The binder covers a strand of its target, the adjoining arginine-rich helix and loop, and nearby loops that expose a phenylalanine. The target is a Hamadaea protein annotated as containing a DNA polymerase III beta sliding clamp central domain, and the binder is a 76-residue minibinder.

Target sequence: MTAPARAVVRTGGVLAFGAATLRTTWTWRRAVIRLGDREWTITATDRHRIGVTAHAAGGPAVRLHPQHAHVPGPGGAARWKPGHRGGRLERDGRTIDLRMPAFSRGAAEVEVIGDWPDLELVVLSGVFALMTRRRRRTLTIVAIVAATSHGPVV

Starting binder: NEALRAAVERARARYPDLEITPLGDGLFRFAGEDGGYLFVAVVRARSAEEFDRKVRAFVALVERLSDRLAELEDRQ

The two are predicted to dock like this:
Amino acid sequence: MTAPARAVVRTGGVLAFGAATLRTTWTWRRAVIRLGDREWTITATDRHRIGVTAHAAGGPAVRLHPQHAHVPGPGGAARWKPGHRGGRLERDGRTIDLRMPAFSRGAAEVEVIGDWPDLELVVLSGVFALMTRRRRRTLTIVAIVAATSHGPVV
Amino acid sequence: NEALRAAVERARARYPDLEITPLGDGLFRFAGEDGGYLFVAVVRARSAEEFDRKVRAFVALVERLSDRLAELEDRQ
Repeated sequence: MTAPARAVVRTGGVLAFGAATLRTTWTWRRAVIRLGDREWTITATDRHRIGVTAHAAGGPAVRLHPQHAHVPGPGGAARWKPGHRGGRLERDGRTIDLRMPAFSRGAAEVEVIGDWPDLELVVLSGVFALMTRRRRRTLTIVAIVAATSHGPVV
Repeated sequence: NEALRAAVERARARYPDLEITPLGDGLFRFAGEDGGYLFVAVVRARSAEEFDRKVRAFVALVERLSDRLAELEDRQ
């Protein structure tokens, strides 16, 4: 069974999904999502980068945290399941699956089941959450020296 | 080799956060950060097909290692 696939596409320093864009600081702690004349500021909610919140002028619009999530629409409660390679939002039988390869800089495949109010905001918030999670800093240098099938490497 | 050069450019477009550095004599260094760790490898590839296979294999390996490291961090 195949769900329709859509994509978050990177063009230069901007990620796009549909008509919406996301532009981030280099640390991925803060970004701006724009759709037409609407604008949200999304930030990581703590220094461990576990959750993010997107704010409109009237207050929080999206919150993605593994313990609890809130998205636009009736009820608003959702379940957010982040991982390295992507994440999944679920509510009332509706799903958004994000698949984000290593090194993609936020480009992602998006599979959507069901109606999601402000879908573009929710998807870009999800990508920001995953990228913020990838930037959790405890930098440990891991040197992997691979020998190819055609001989040793330098 | 035009086909190999095209494969490198395709990989750069697909993985913009992966640094791919030709070292000469068919050698390439892959370097990139994932999950807070730096992953580096040097591979030999002399055809576009071999290069495509090896960059995808490196990314898959990084994803497996990075996932395991993230699991260990989450248990702290």

Every structure and every effect on binding described here is computed, not measured. Each design is compared with its parent, the best design up to that point. Substitutions are always in the binder.

## Design 1: Strand 3 and helix 2

In F39->M/R44->H/E50->T, strand residue F39 originally rests against target I144. R44 grazes target T148 and H150, and helix residue E50 grazes S149. The predicted effect is negative, so the parent stays. The variant cannot be placed reliably, leaving the cause unclear.

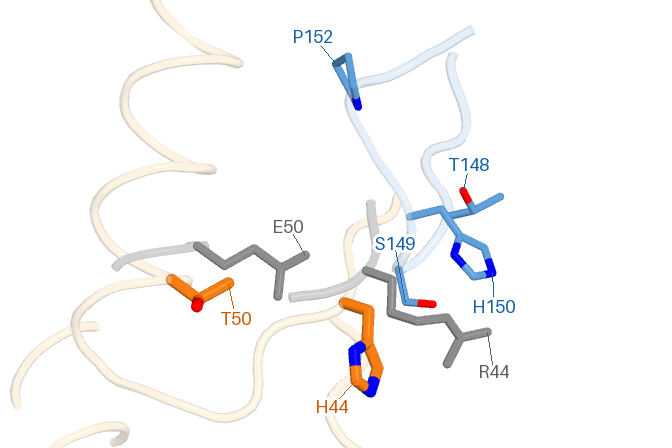
R44->H and E50->T near target T148, S149, H150 and P152, with old side chains gray, new ones orange and target residues blue. These views use one predicted model apiece and draw its polar contacts as dashes; the text goes by what most predictions agree on, which may be fewer bonds.

## Design 2: Position 38

L38->F changes a strand 3 residue that touches target I141 and makes backbone hydrogen bonds with T140 and V142. Predicted binding is essentially unchanged, and the substitution is dropped. The pose is uncertain, so whether the ring fits remains open.

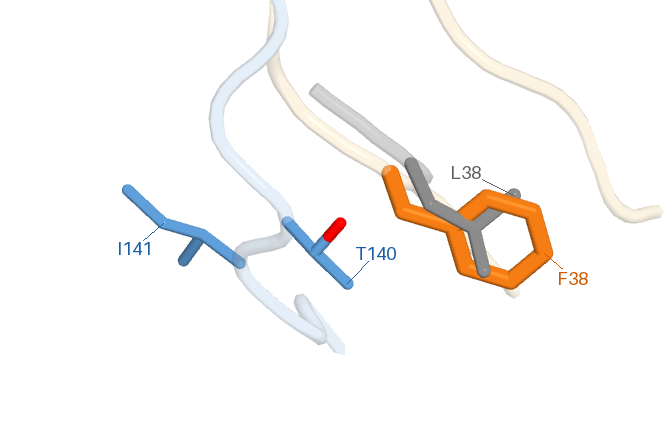
L38->F beside target T140 and I141.

## Design 3: Positions 33, 36 and 71

Before E33->S/G36->N/E71->R, E33 in strand 2 forms a salt bridge with target R137 and touches L139. Loop residue G36 bonds to the target T140 backbone, while E71 in helix 2 has no lasting contact. This is a poorer predicted binder and is set aside. Losing the salt bridge or glycine's flexibility could matter, but no dependable pose supports either idea.

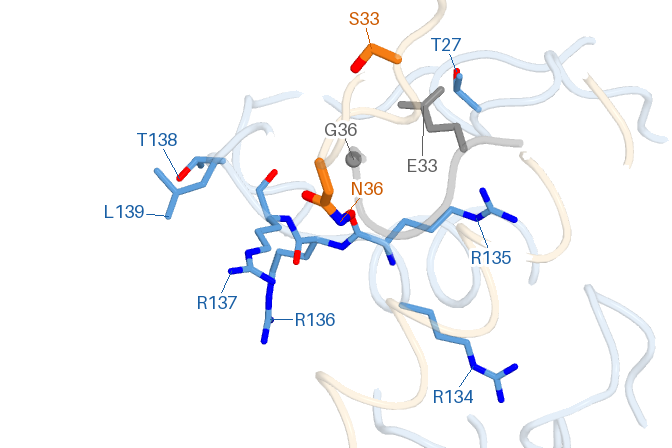
G36->N and E33->S near the target stretch from R134 to L139.

## Design 4: Positions 17, 39 and 65

D17->L/F39->Q/L65->K replaces a loop aspartate that bonds to the target F103 backbone and pairs with R105. F39 lies against target I144, which helix residue L65 only brushes. The predicted effect is negative, and the parent stands. The pose is again unresolved, though removing a charge pair and making two hydrophobic positions polar could each be costly.

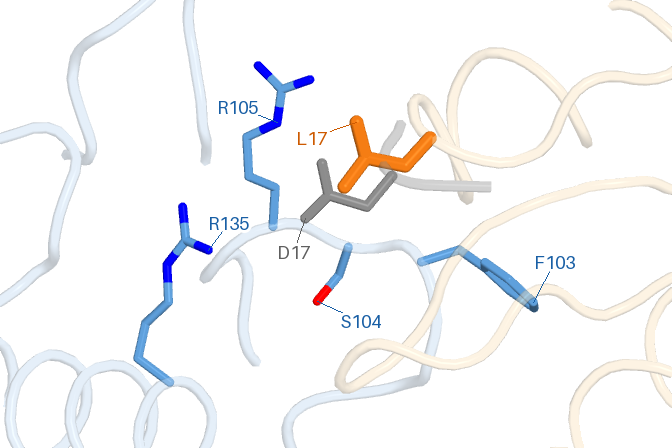
D17->L beside target F103, S104, R105 and R135.

## Design 5: Position 34

D34->T removes a loop residue's salt bridge with target R85. The result is a far better predicted binder and becomes the parent.

T34 now lies against target F103. Binder G35 gains a backbone hydrogen bond with R134, P16 reaches R10, and V59 reaches A102. Meanwhile, binder G36 and L38 lose their bonds to T140, and F58 leaves F103. Threonine's methyl group probably suits the aromatic ring better than a carboxylate does, letting the loop resettle. A salt bridge can be worth giving up.

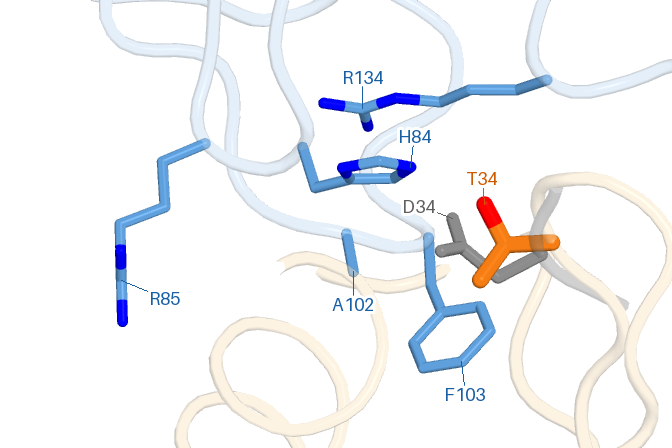
D34->T among target H84, R85, A102, F103 and R134.

## Design 6: Position 61

L61->F enlarges a helix 2 residue with no persistent target contact. The predicted effect is neutral, and leucine stays. The ring does reach target I144, a reminder that an added hydrophobic contact need not help.

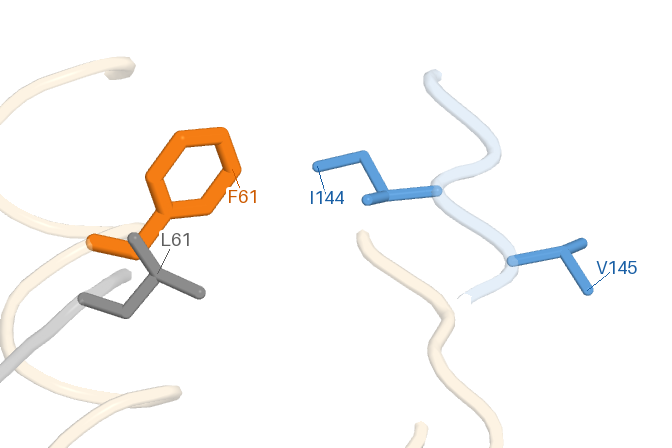
L61->F near target I144 and V145.

## Design 7: Positions 35, 62 and 70

G35->W/V62->I/A70->Q alters the glycine bonded to target R134 and two helix 2 residues: V62 against target F103, and A70 just within reach of H84. Predicted binding hardly moves, so none is kept.

W35 and Q70 both touch target H84 and bond to its backbone. The R134 and F103 contacts survive, and strand 3 adds backbone bonds. However, binder V59 loses A102 and E63 stops lying against R85, so gains and losses may cancel.

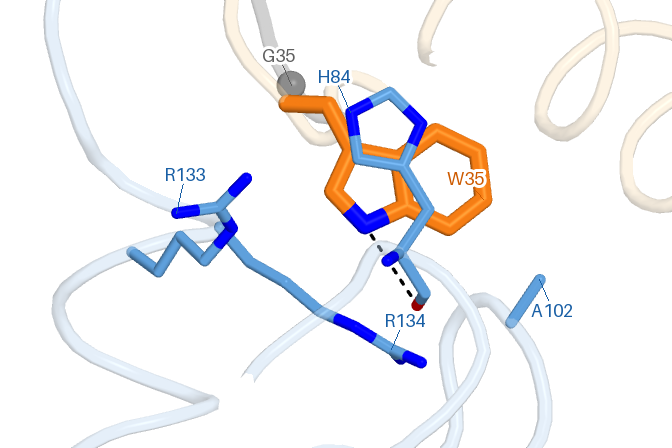
G35->W near target H84, A102, R133 and R134.

## Design 8: Positions 33, 54 and 61

E33->Y/K54->N/L61->E involves three loosely engaged residues. In this parent E33 only skims target F103, K54 in helix 2 skims S149, and L61 has no regular partner. The predicted effect is positive, and all three carry forward.

Y33 hydrogen-bonds to the backbone of target R136 and T138, and binder F58 returns to F103. N54 merely grazes T148, and E61 makes no stable contact. Tyrosine's reach into the target loop is a plausible explanation, though this design cannot separate the three.

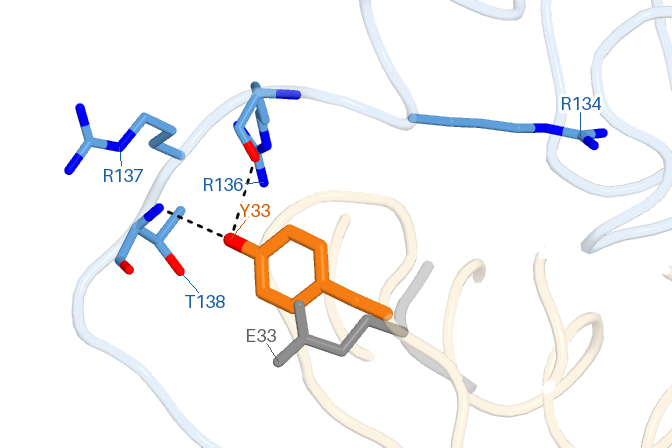
E33->Y beside target R134, R136, R137 and T138.

## Design 9: Positions 13, 15 and 73

Before A13->V/Y15->Q/E73->D, A13 in helix 1 lightly touches target R10, loop residue Y15 rests on F103, and E73 in helix 2 pairs with R136. The variant is a much poorer predicted binder and is discarded.

V13 bonds to R10 through its backbone, Q15 touches F103 and bonds to the backbone there and at S104, and D73 keeps the salt bridge. Binder G35 loses a hydrogen bond to R136. New polar bonds may not replace aromatic packing on F103, but tyrosine's role is not isolated.

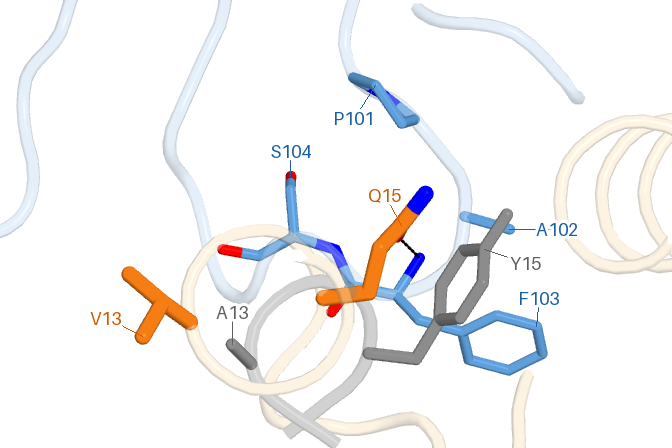
Y15->Q and A13->V, with target P101, A102, F103 and S104.

## Design 10: Positions 38, 44 and 54

L38->E/R44->Q/N54->L changes the leucine that touches target I141 and bonds to V142, plus two residues that only brush the area around target T148. Here the predicted effect is strongly negative, and the parent remains.

The backbone bond from position 38 moves to target A143, and the I141 contact disappears. Q44 bonds to the S149 backbone, L54 has no steady partner, and binder G35 and F58 lose R136 and F103, respectively. A charge beside hydrophobic I141 may disturb the strand pairing.

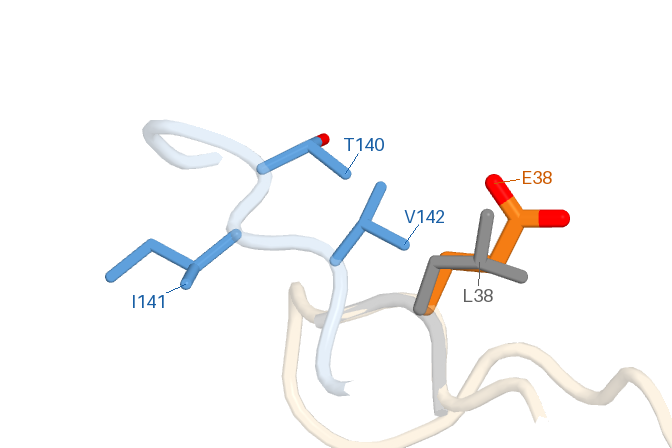
L38->E beside target T140, I141 and V142.

## Design 11: Position 18

L18->V shortens a loop side chain that sits against target F103. This alone gives a far poorer predicted binder, so leucine stays. No trustworthy pose emerges, but valine may fail to reach the ring or may distort the loop.

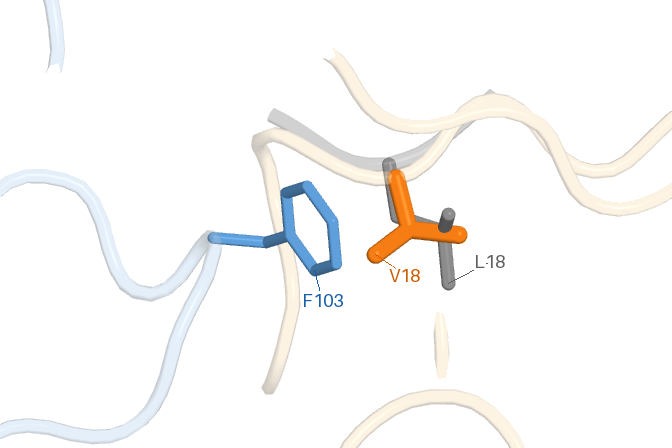
L18->V beside target F103, with the variant laid onto the earlier design's pose.

## Design 12: Positions 17, 33 and 37

D17->A/Y33->E/Y37->H replaces the aspartate paired with target R105 and R135, the tyrosine bonded to R136 and T138, and a loop tyrosine lying on T140 and V142. The predicted effect is large and negative, and none is retained.

A17 keeps its backbone bond to target F103 but loses both salt bridges. E33 scarcely reaches F103, and H37 touches and bonds to T140 but leaves V142. Binder P16 and G35 also lose contacts. Several anchors weaken together, so the cost may be shared.

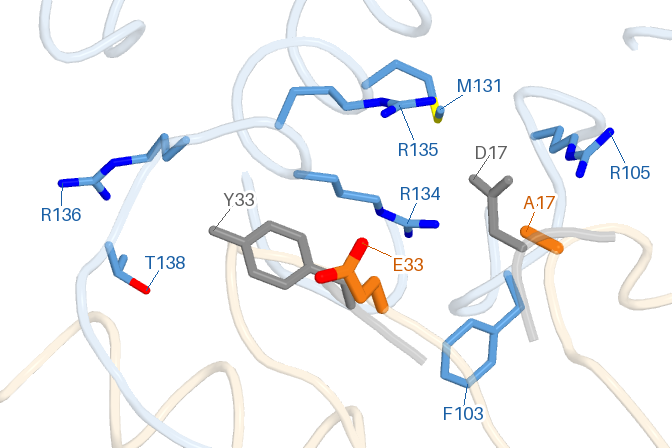
D17->A and Y33->E near target F103, R105, R135, R136 and T138.

## Design 13: Positions 37, 60 and 71

In Y37->P/A60->S/E71->R, only Y37 starts with consistent contacts, to target T140 and V142; the other two sit in helix 2. A better predicted binder results and becomes the parent.

P37 keeps T140, S60 grazes R85, and R71 has no fixed partner. Binder Y33 now lies against R137, and G36 gains backbone bonds with R136 and T138, although E73 loses its salt bridge. Proline may stiffen the loop in a shape suited to these bonds, but it is not tested alone.

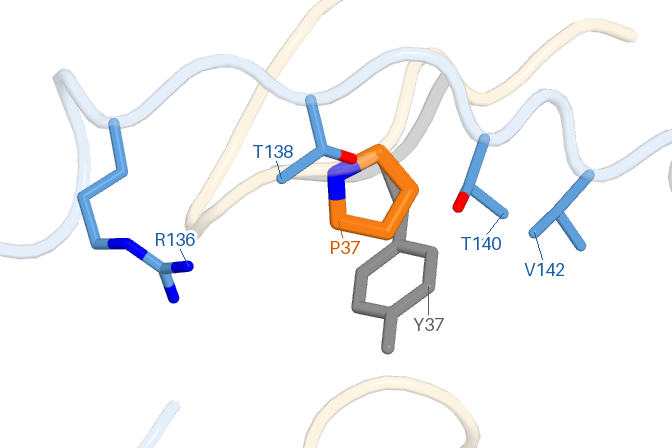
Y37->P near target R136, T138, T140 and V142.

## Design 14: Position 33

Y33->S removes the ring lying against target R137. The predicted effect is sharply negative, so tyrosine stays. S33 only brushes F103, and binder G36 loses its bonds to R136 and T138. This single substitution suggests that the ring both contacts arginine and holds the neighboring binder loop in place.

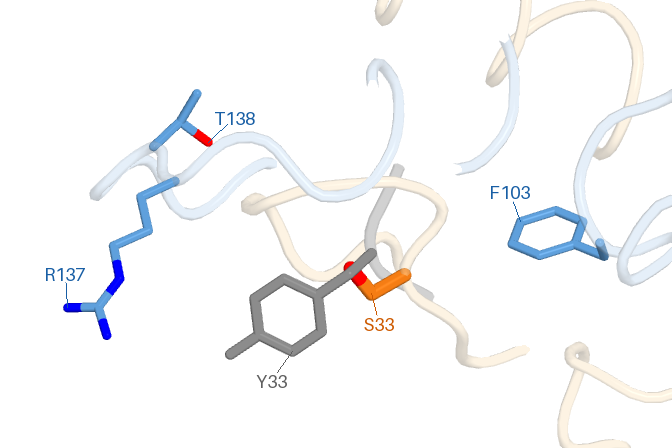
Y33->S with target F103, R137 and T138.

## Design 15: Position 21

T21->E adds a charge in strand 1, where threonine has no sustained target contact. Predicted binding stays level, and the parent is kept. E21 is likewise unengaged, and a salt bridge gained between binder D67 and target R85 brings no evident benefit.

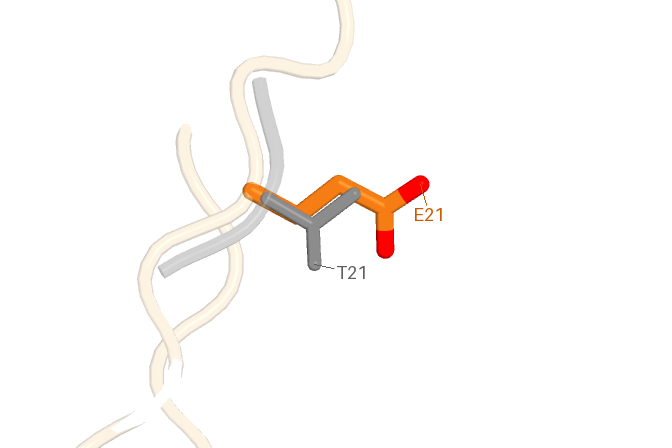
T21->E, with no target residue close enough to be drawn.

## Design 16: Position 53

R53->L changes a helix 2 residue that does not regularly meet the target. The predicted effect is negligible, and arginine stays. Leucine also finds no partner, which probably explains the indifference.

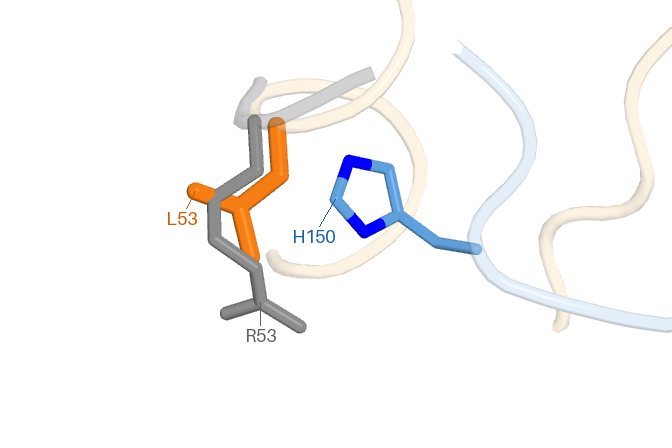
R53->L, with target H150.

## What the target wants

Design 13 is the best overall and a far better predicted binder than the start. It carries E33->Y/D34->T/Y37->P/K54->N/A60->S/L61->E/E71->R.

Final binder: NEALRAAVERARARYPDLEITPLGDGLFRFAGYTGGPLFVAVVRARSAEEFDRNVRAFVSEVERLSDRLARLEDRQ

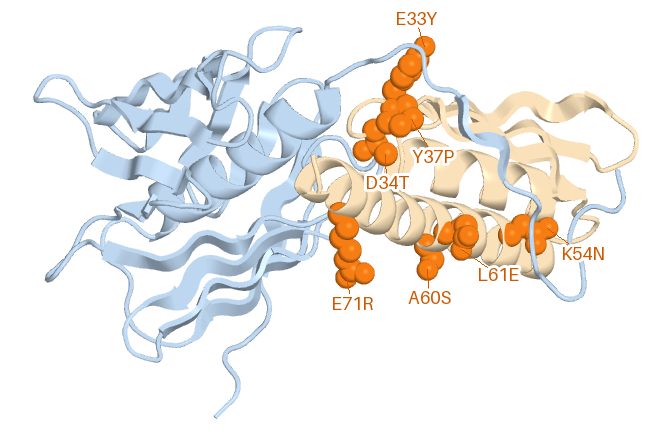
The whole final complex, with the target pale blue, the binder pale orange and side chains that differ from the start as orange spheres.

The predictions favor surrounding target F103 with aromatic and aliphatic surface, supplied by binder Y15, L18, T34, F58, V59 and V62. Single substitutions support leucine over valine at 18, threonine over aspartate at 34, and tyrosine over serine at 33, beside target R137.

They also favor backbone pairing, from binder G35 and G36 along target R134 to T138, and from L38 and V40 along T140 to I144. With less direct evidence, they favor proline at 37, a hydrophobic side chain at 38, and an acid at 17 for target R105 and R135. Binder E63 also pairs with target R85, though it is never varied.

The predictions argue against shrinking binder residues 18 or 33 and, more tentatively, against losing the ring at 15 or charging 38. Extra contacts with target H84 or I144, and substitutions at binder positions 21 and 53, bring no clear predicted gain.